Designing a minibinder for an Alteromonas DUF4411 family protein

How can a small helical protein grip a surface where aromatic and aliphatic side chains lie among charged ones? It has to cover the greasy parts while leaving the polar groups with a partner or with access to water. That is the problem posed by this DUF4411 family protein from Alteromonas.

The target sequence: MDANTFIEAKELYYPFDIVPEYWDWLVYQGSLQNLKVPVEIYTEINGANQDKKYHDELAKWARTVDVKSNLVLDEELDYGLVNTVITQGYVASPTEADLLKMGRDPFLIAYALTDPQNITVVTTEASKPTKKGANRHVPDVCKHFGVQCCNTFSLVRSLGFSTNWKKSV

The starting binder, 84 residues long: SRRKRALLQLIADNFPQEMDDHQWFIEQQDEMAEANKDQRTPAQLRKFEEAKEHVRRQMAQYERDKDEMVQEVLDDPELDDDDN

Modelled complex:
């Protein structure tokens, strides 16, 4: 999952005060090995990069032991794979501006490249096949590498979230 | 040309799937609002409506973006993959 999947969920789709069940359910899905957040993405949501903008409920939730233990993927990433994603999926000789545009997305895709048959990238980005270079969208780069990709709604739909999910388990 | 047709087909294939997922979310919001309805404030119920309206605006914008991409492909004089 990329960072925006959590930010948009907190602010709009599944606010903590309206749908707290969603945030417990994410941890549960992580415990089943159905859902992971790469550590490089996790640091964008846990408040570590900001003074106090992120003392909010998302940052507090992200710092819990249950999230760290069950959702965070803390494996060493092969930076050779990250470089392959950048140079063959985006742009062969990236400038500093190109790298800023790509952000952490190449890391997310590189994790999926370790096992593309079994790992699906989850992103808020929609496919825009006419975009080029560093402006390419995650679904389009995933398609280039044969990596599966879906949006947050498809993830939630496929894993079957409901507000009574605890009664079903 | 083949490149133009391939890009147009990719755009055409992606659009219905994206819209179906967004529509599913709108329906899920109604289901969540009805569940535990007695425990929700009017402000909380309004949050479900705001989420649906936001997603409807996203769907409209995605349709406009799709139409623009189709036109960019058709207008590219270099055959297929555009340099845009």
């Amino acid at each position: 999952m990329d960072a925006n999947t959590f930010i948009e969920a907190k602010e709009l789709y599944y606010p903590f005060d309206i749908v707290p069940e969603y945030w417990d359910w994410l941890v549960y899905q992580g415990s089943l090995q159905n859902l992971k957040v790469p550590v490089e993405i996790y640091t964008e949501i846990n408040g570590a990069n900001q003074d106090k903008k992120y003392h909010d409920e998302l940052a507090k939730w992200a710092r819990t032991v249950d999230v760290k233990s069950n959702l965070v993927l803390d494996e060493e990433l092969d930076y050779g794979l990250v470089n392959t994603v950048i140079t063959q999926g985006y742009v062969a000789s990236p400038t500093e501006a190109d790298l800023l545009k790509m952000g952490r997305d190449p890391f997310l895709i590189a994790y999926a490249l370790t096992d593309p048959q079994n790992i699906t990238v989850v992103t808020t980005e929609a496919s825009k096949p006419t975009k080029k270079g560093a402006n390419r969208h995650v679904p389009d780069v995933c398609k280039h590498f044969g990596v599966q990709c879906c949006n947050t709604f498809s993830l939630v739909r496929s894993l079957g979230f409901s507000t009574n999910w605890k009664k079903s388990v | 040309s083949r490149r133009k047709r391939a890009l147009l087909q990719l755009i055409a294939d992606n659009f219905p799937q994206e819209m179906d997922d967004h529509q599913w979310f709108i329906e899920q919001q109604d289901e969540m609002a009805e569940a535990n309805k007695d425990q929700r404030t009017p402000a909380q119920l309004r949050k479900f409506e705001e989420a649906k309206e936001h997603v409807r605006r996203q769907m409209a914008q995605y349709e406009r973006d799709k139409d623009e991409m189709v036109q960019e492909v058709l207008d590219d004089p270099e055959l297929d993959d555009d340099d845009n």

All structures here are computer models, and every effect on binding is predicted from them rather than measured. Each mutant is compared with the parent sequence, meaning the best design so far. Replacements are always in the binder.

What is the verdict on L to E at position 10 with Q to D at position 28? Neutral, by prediction, so neither is kept. Both lie in the first helix. E10 rests against target P129 and K143 as the leucine does, adding a salt bridge to K143 but approaching the like-charged D140. The shorter D28 gives up glutamine's hydrogen bond and packing with target Y14. Gains and losses may cancel.

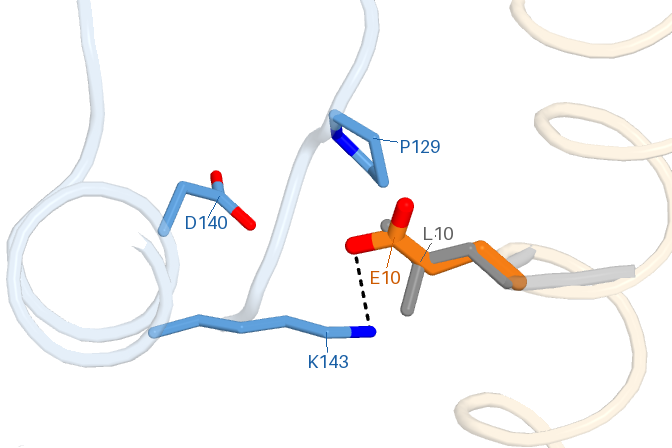
L to E at position 10 beside P129, D140 and K143, with the old side chain gray, the new one orange and target residues blue. Throughout, dashed lines are the polar contacts of just the one model drawn; only those that persist from model to model count as bonds in the text.

Which way does affinity shift with L to E at position 10, Q to L at position 29 and D to Y at position 65? Upward, the model predicts, and this mutant becomes the parent sequence. E10 again pairs with target K143, while L29 only grazes target Y13. In the second helix, Y65 loses aspartate's salt bridge to target K128 but still lies against it, as a ring can along a lysine's carbon chain. No one replacement can take the credit.

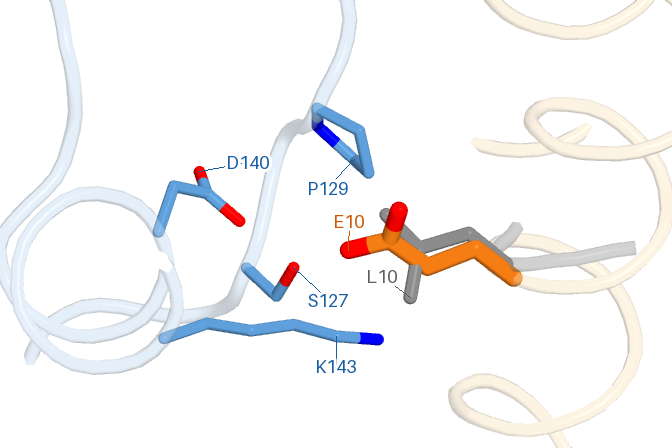
L to E at position 10, with target S127, P129, D140 and K143.

Does F to A at position 25 with N to L at position 36 improve or worsen binding? It improves predicted binding, and both are carried forward. Binder F25 touches target Y13, Y14 and F153, whereas alanine reaches only F153. L36, late in the first helix, gains packing against target T163, and binder Q28 recovers its hold on Y14, lost in the previous mutant. Removing the ring may relieve crowding, though the leucine could equally be responsible.

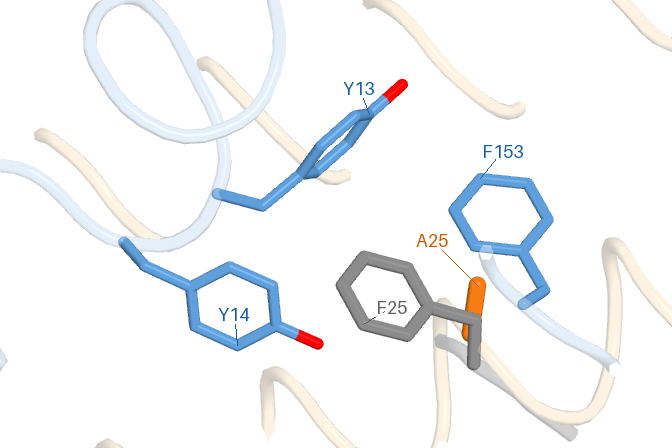
F to A at position 25, with target Y13, Y14 and F153.

What is the verdict on Q to K at position 17? Beneficial in the model, so it joins the parent sequence. Neither side chain touches the target steadily, so direct contacts do not explain the gain. Elsewhere, binder E18 settles against target A126 and binder Y62 hydrogen-bonds to the backbone of target S127, suggesting an indirect effect.

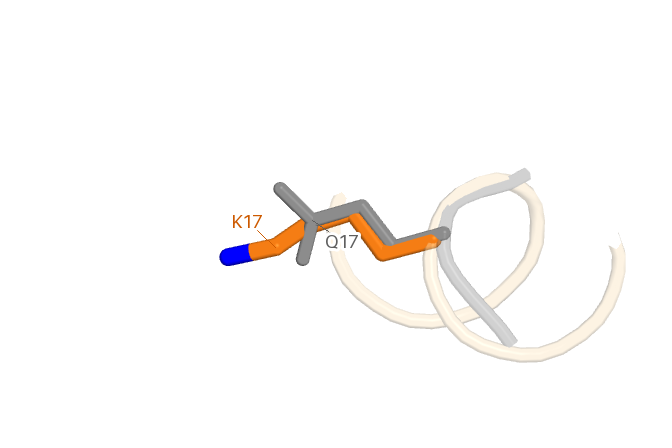
Q to K at position 17, with no target residue near enough to draw.

Where does affinity go with L to F at position 29, A to L at position 51 and M to L at position 69? Sharply downward, by prediction, and the parent sequence stays. F29 extends from target Y13 to Y14, and L51, in the second helix, from Y13 to P15. Further along that helix, L69 keeps target K128 and T130 but loses methionine's contact with P129. Extra bulk around Y13 may push the helices out of place, or branched leucine may follow the target loop less well than flexible methionine.

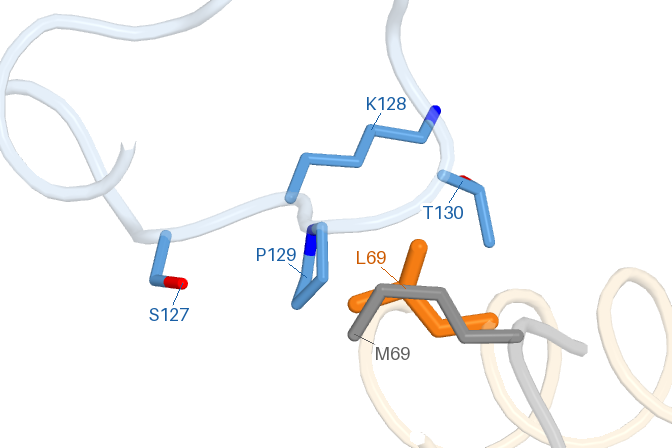
M to L at position 69, with target S127, K128, P129 and T130.

Can you tell whether Q to N at position 28 helps or hurts? Neither; it looks neutral in the model and is not adopted. One carbon shorter, asparagine loses the hydrogen bond to target Y14 and scarcely reaches the ring. That bond appears dispensable, in keeping with the earlier aspartate mutant.

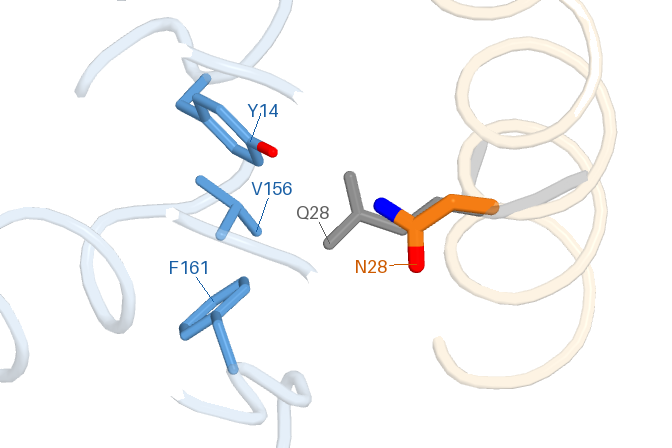
Q to N at position 28, with target Y14, V156 and F161.

How do M to L at position 32, F to M at position 48 and H to F at position 54 fare together? They are predicted to be detrimental and are dropped. Binder M32 spans target Y14, V19 and T163, but leucine keeps only Y14. Across in the second helix, M48 holds target I18 and lets go of V19, while F54 adds target Y13 to its contact with L12. Uncovering hydrophobic V19 from both sides is a plausible cause.

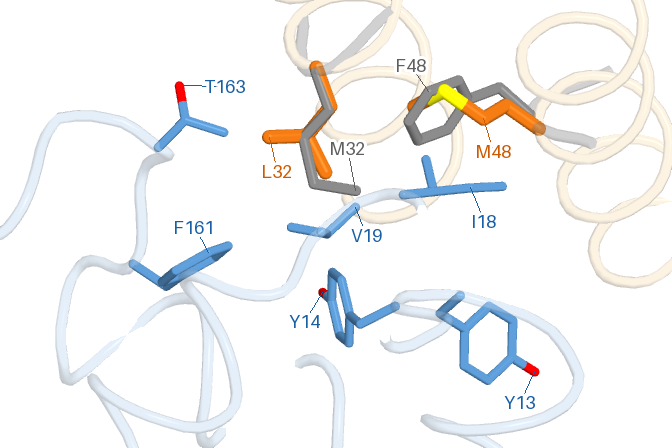
M to L at position 32 and F to M at position 48, with target Y13, Y14, I18, V19, F161 and T163.

In which direction do E to Y at position 18, D to L at position 21 and R to Y at position 40 move affinity? Downward; it likely drops, so none is kept. Y18 still meets target A126. L21 trades aspartate's hydrogen bond to target N151 for packing on F153 and S154. In the binder's connecting loop, Y40 preserves the backbone hydrogen bond to target I18 but cannot form arginine's salt bridge with target E21. The new packing seems a poor exchange for those polar partnerships.

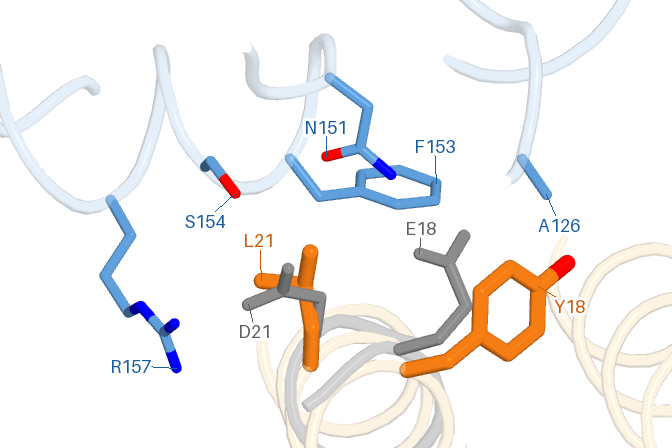
D to L at position 21 and E to Y at position 18, with target A126, N151, F153, S154 and R157.

Is binding better or worse with L to I at position 36, F to Y at position 48 and M to F at position 69? Far worse, as modelled, and the parent sequence stands. I36 slips almost clear of target T163, Y48 loses target V19, and F69 keeps target P129 and T130 but loses K128. All three remain largely nonpolar, which suggests that shape matters here, though the blame cannot be divided.

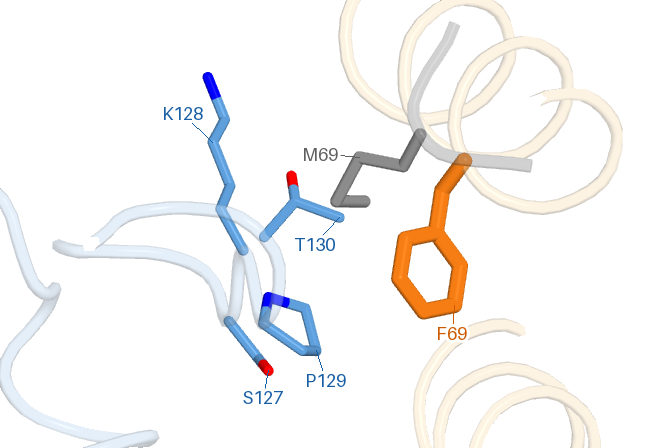
M to F at position 69, with target S127, K128, P129 and T130.

What is the verdict on D to Q at position 21, F to Y at position 48 and Y to H at position 65? Strongly detrimental by prediction, so all are discarded. Q21 moves its hydrogen bond from target N151 to S154, Y48 this time retains both target I18 and V19, and H65 adds a hydrogen bond to target K128. These contacts hardly explain so large a fall. Tyrosine's hydroxyl may be unwelcome at a greasy patch, but it is never tested alone.

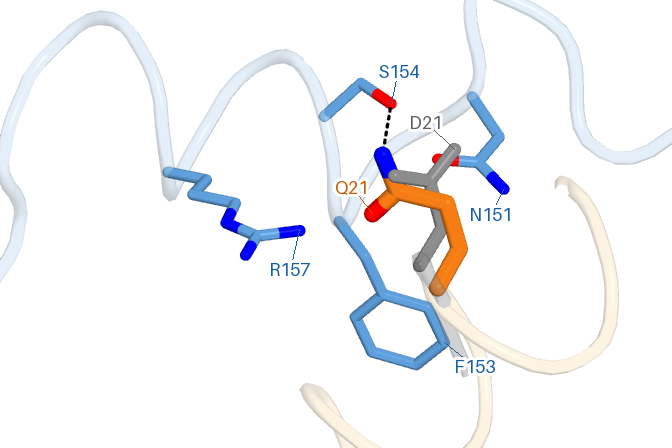
D to Q at position 21, with target N151, F153, S154 and R157.

Does affinity rise or fall with H to S at position 22? Neither; it is likely unchanged, and histidine stays. Small serine gives up most of the ring's contact with target F153. Binder W24 and A25 also cover that residue, which may make the histidine expendable.

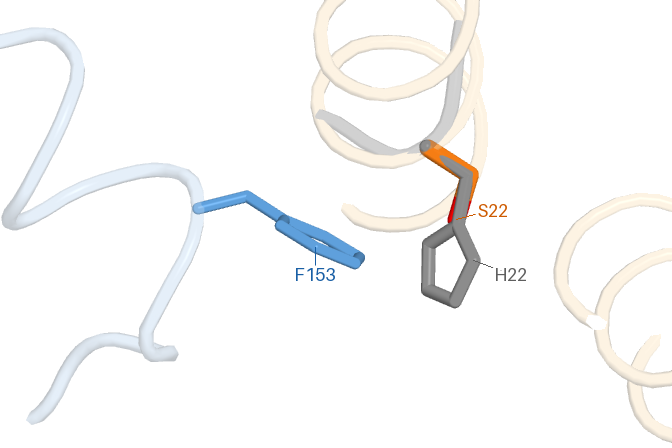
H to S at position 22, with target F153.

Does Q to M at position 44 strengthen or weaken binding? It looks neutral in the prediction, leaving the parent sequence as it is. Early in the second helix, methionine keeps the packing against target I18 but cannot donate glutamine's hydrogen bond to the backbone of target D17. That exchange apparently costs little.

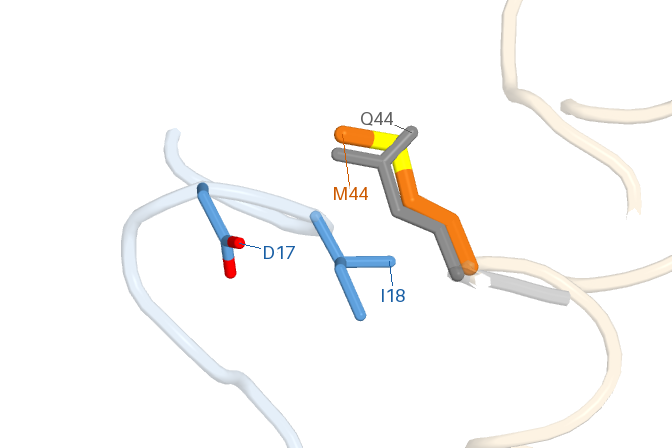
Q to M at position 44, with target D17 and I18.

What is the verdict on E to A at position 18, D to P at position 20 and E to K at position 72? Severely detrimental in the model, and none survives. A18 no longer reaches target A126, P20 forfeits the salt bridge to target R157, and K72 loses an already faint touch on target T130. Proline lacks a backbone amide hydrogen and may also distort the first helix.

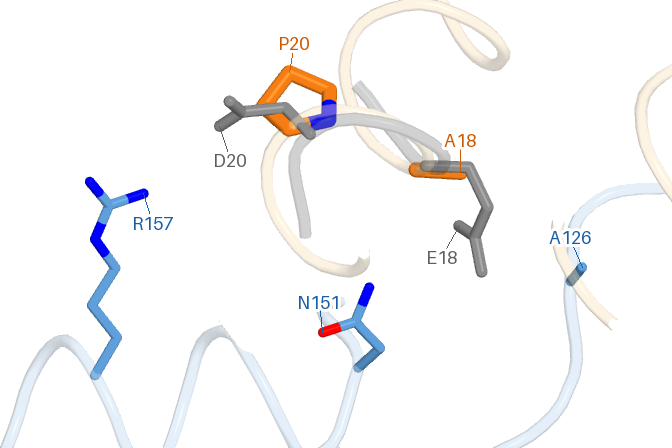
E to A at position 18 and D to P at position 20, with target A126, N151 and R157.

Which way do W to K at position 24 and R to E at position 64 shift affinity? Downward, by prediction, so both are rejected. Tryptophan's broad ring covers target F153, V156 and R157, whereas lysine meets only R157, a like charge. Position 64 makes no lasting target contact in either form, so the lost ring is the likelier cause.

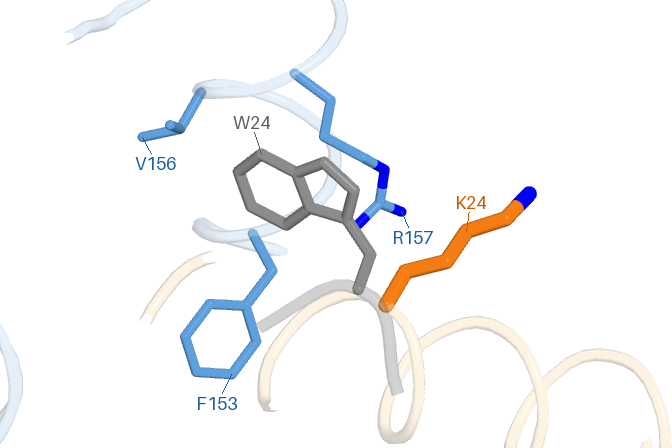
W to K at position 24, with target F153, V156 and R157.

Can you tell whether E to D at position 18 improves or worsens binding? It worsens predicted binding, and glutamate stays. Aspartate has the same charge but leaves target A126 and only brushes N151. Binder Y62 also loses its bond to the target S127 backbone, and binder M69 its contact with T130. Glutamate may offer a suitable length and shape, since mutants with smaller alanine or bulkier tyrosine also decline, albeit alongside other replacements.

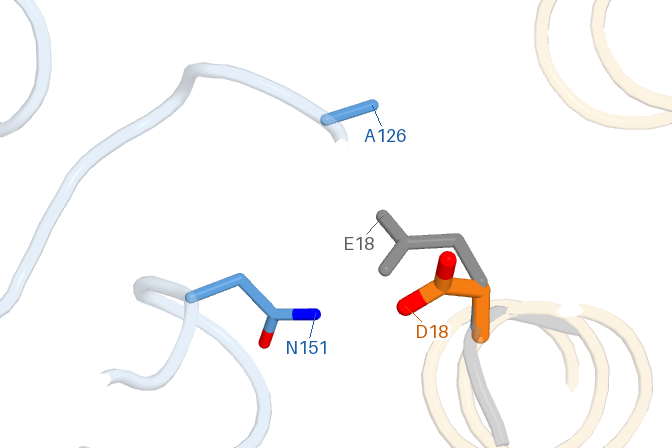
E to D at position 18, with target A126 and N151.

The best design overall is the mutant that adds K17, carrying E10, A25, L29, L36 and Y65 from earlier. It is predicted to bind far better than the starting binder.

Its sequence: SRRKRALLQEIADNFPKEMDDHQWAIEQLDEMAEALKDQRTPAQLRKFEEAKEHVRRQMAQYERYKDEMVQEVLDDPELDDDDN

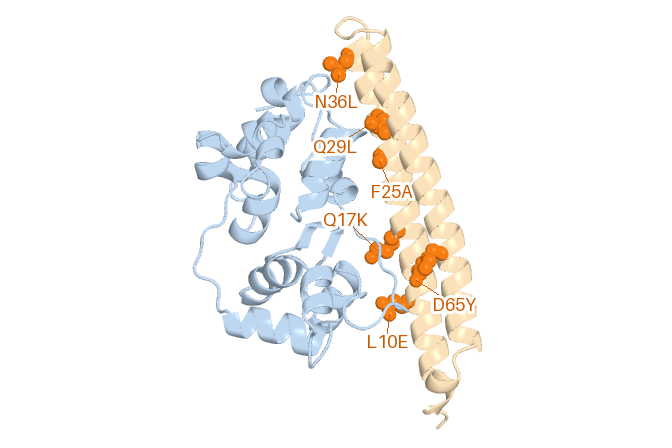
The final complex, with the target pale blue, the binder pale orange and side chains that differ from the start as orange spheres.

What does this target want from a binder? The predictions favor closely fitted nonpolar side chains: W24 over target F153 and V156, M32 and F48 around target V19, L36 against target T163, and flexible M69 along target K128 to T130. They favor small A25 beside the aromatic cluster, with L29 and A51 at target Y13 and Y65 at target K128. Around these, they favor binder D20 facing R157, D21 facing N151, R40 facing target E21, and E18 against A126. Most of these preferences are inferred from combined replacements; only K17 and E18 are singled out by individual ones.

Binder positions 22, 28 and 44 tolerate the alternatives tried. The predictions argue against shortening E18, putting proline in the first helix, giving up the ring at position 24, adding bulk at positions 29 and 51 together, and assuming that a similar side chain can stand in for F48 or M69.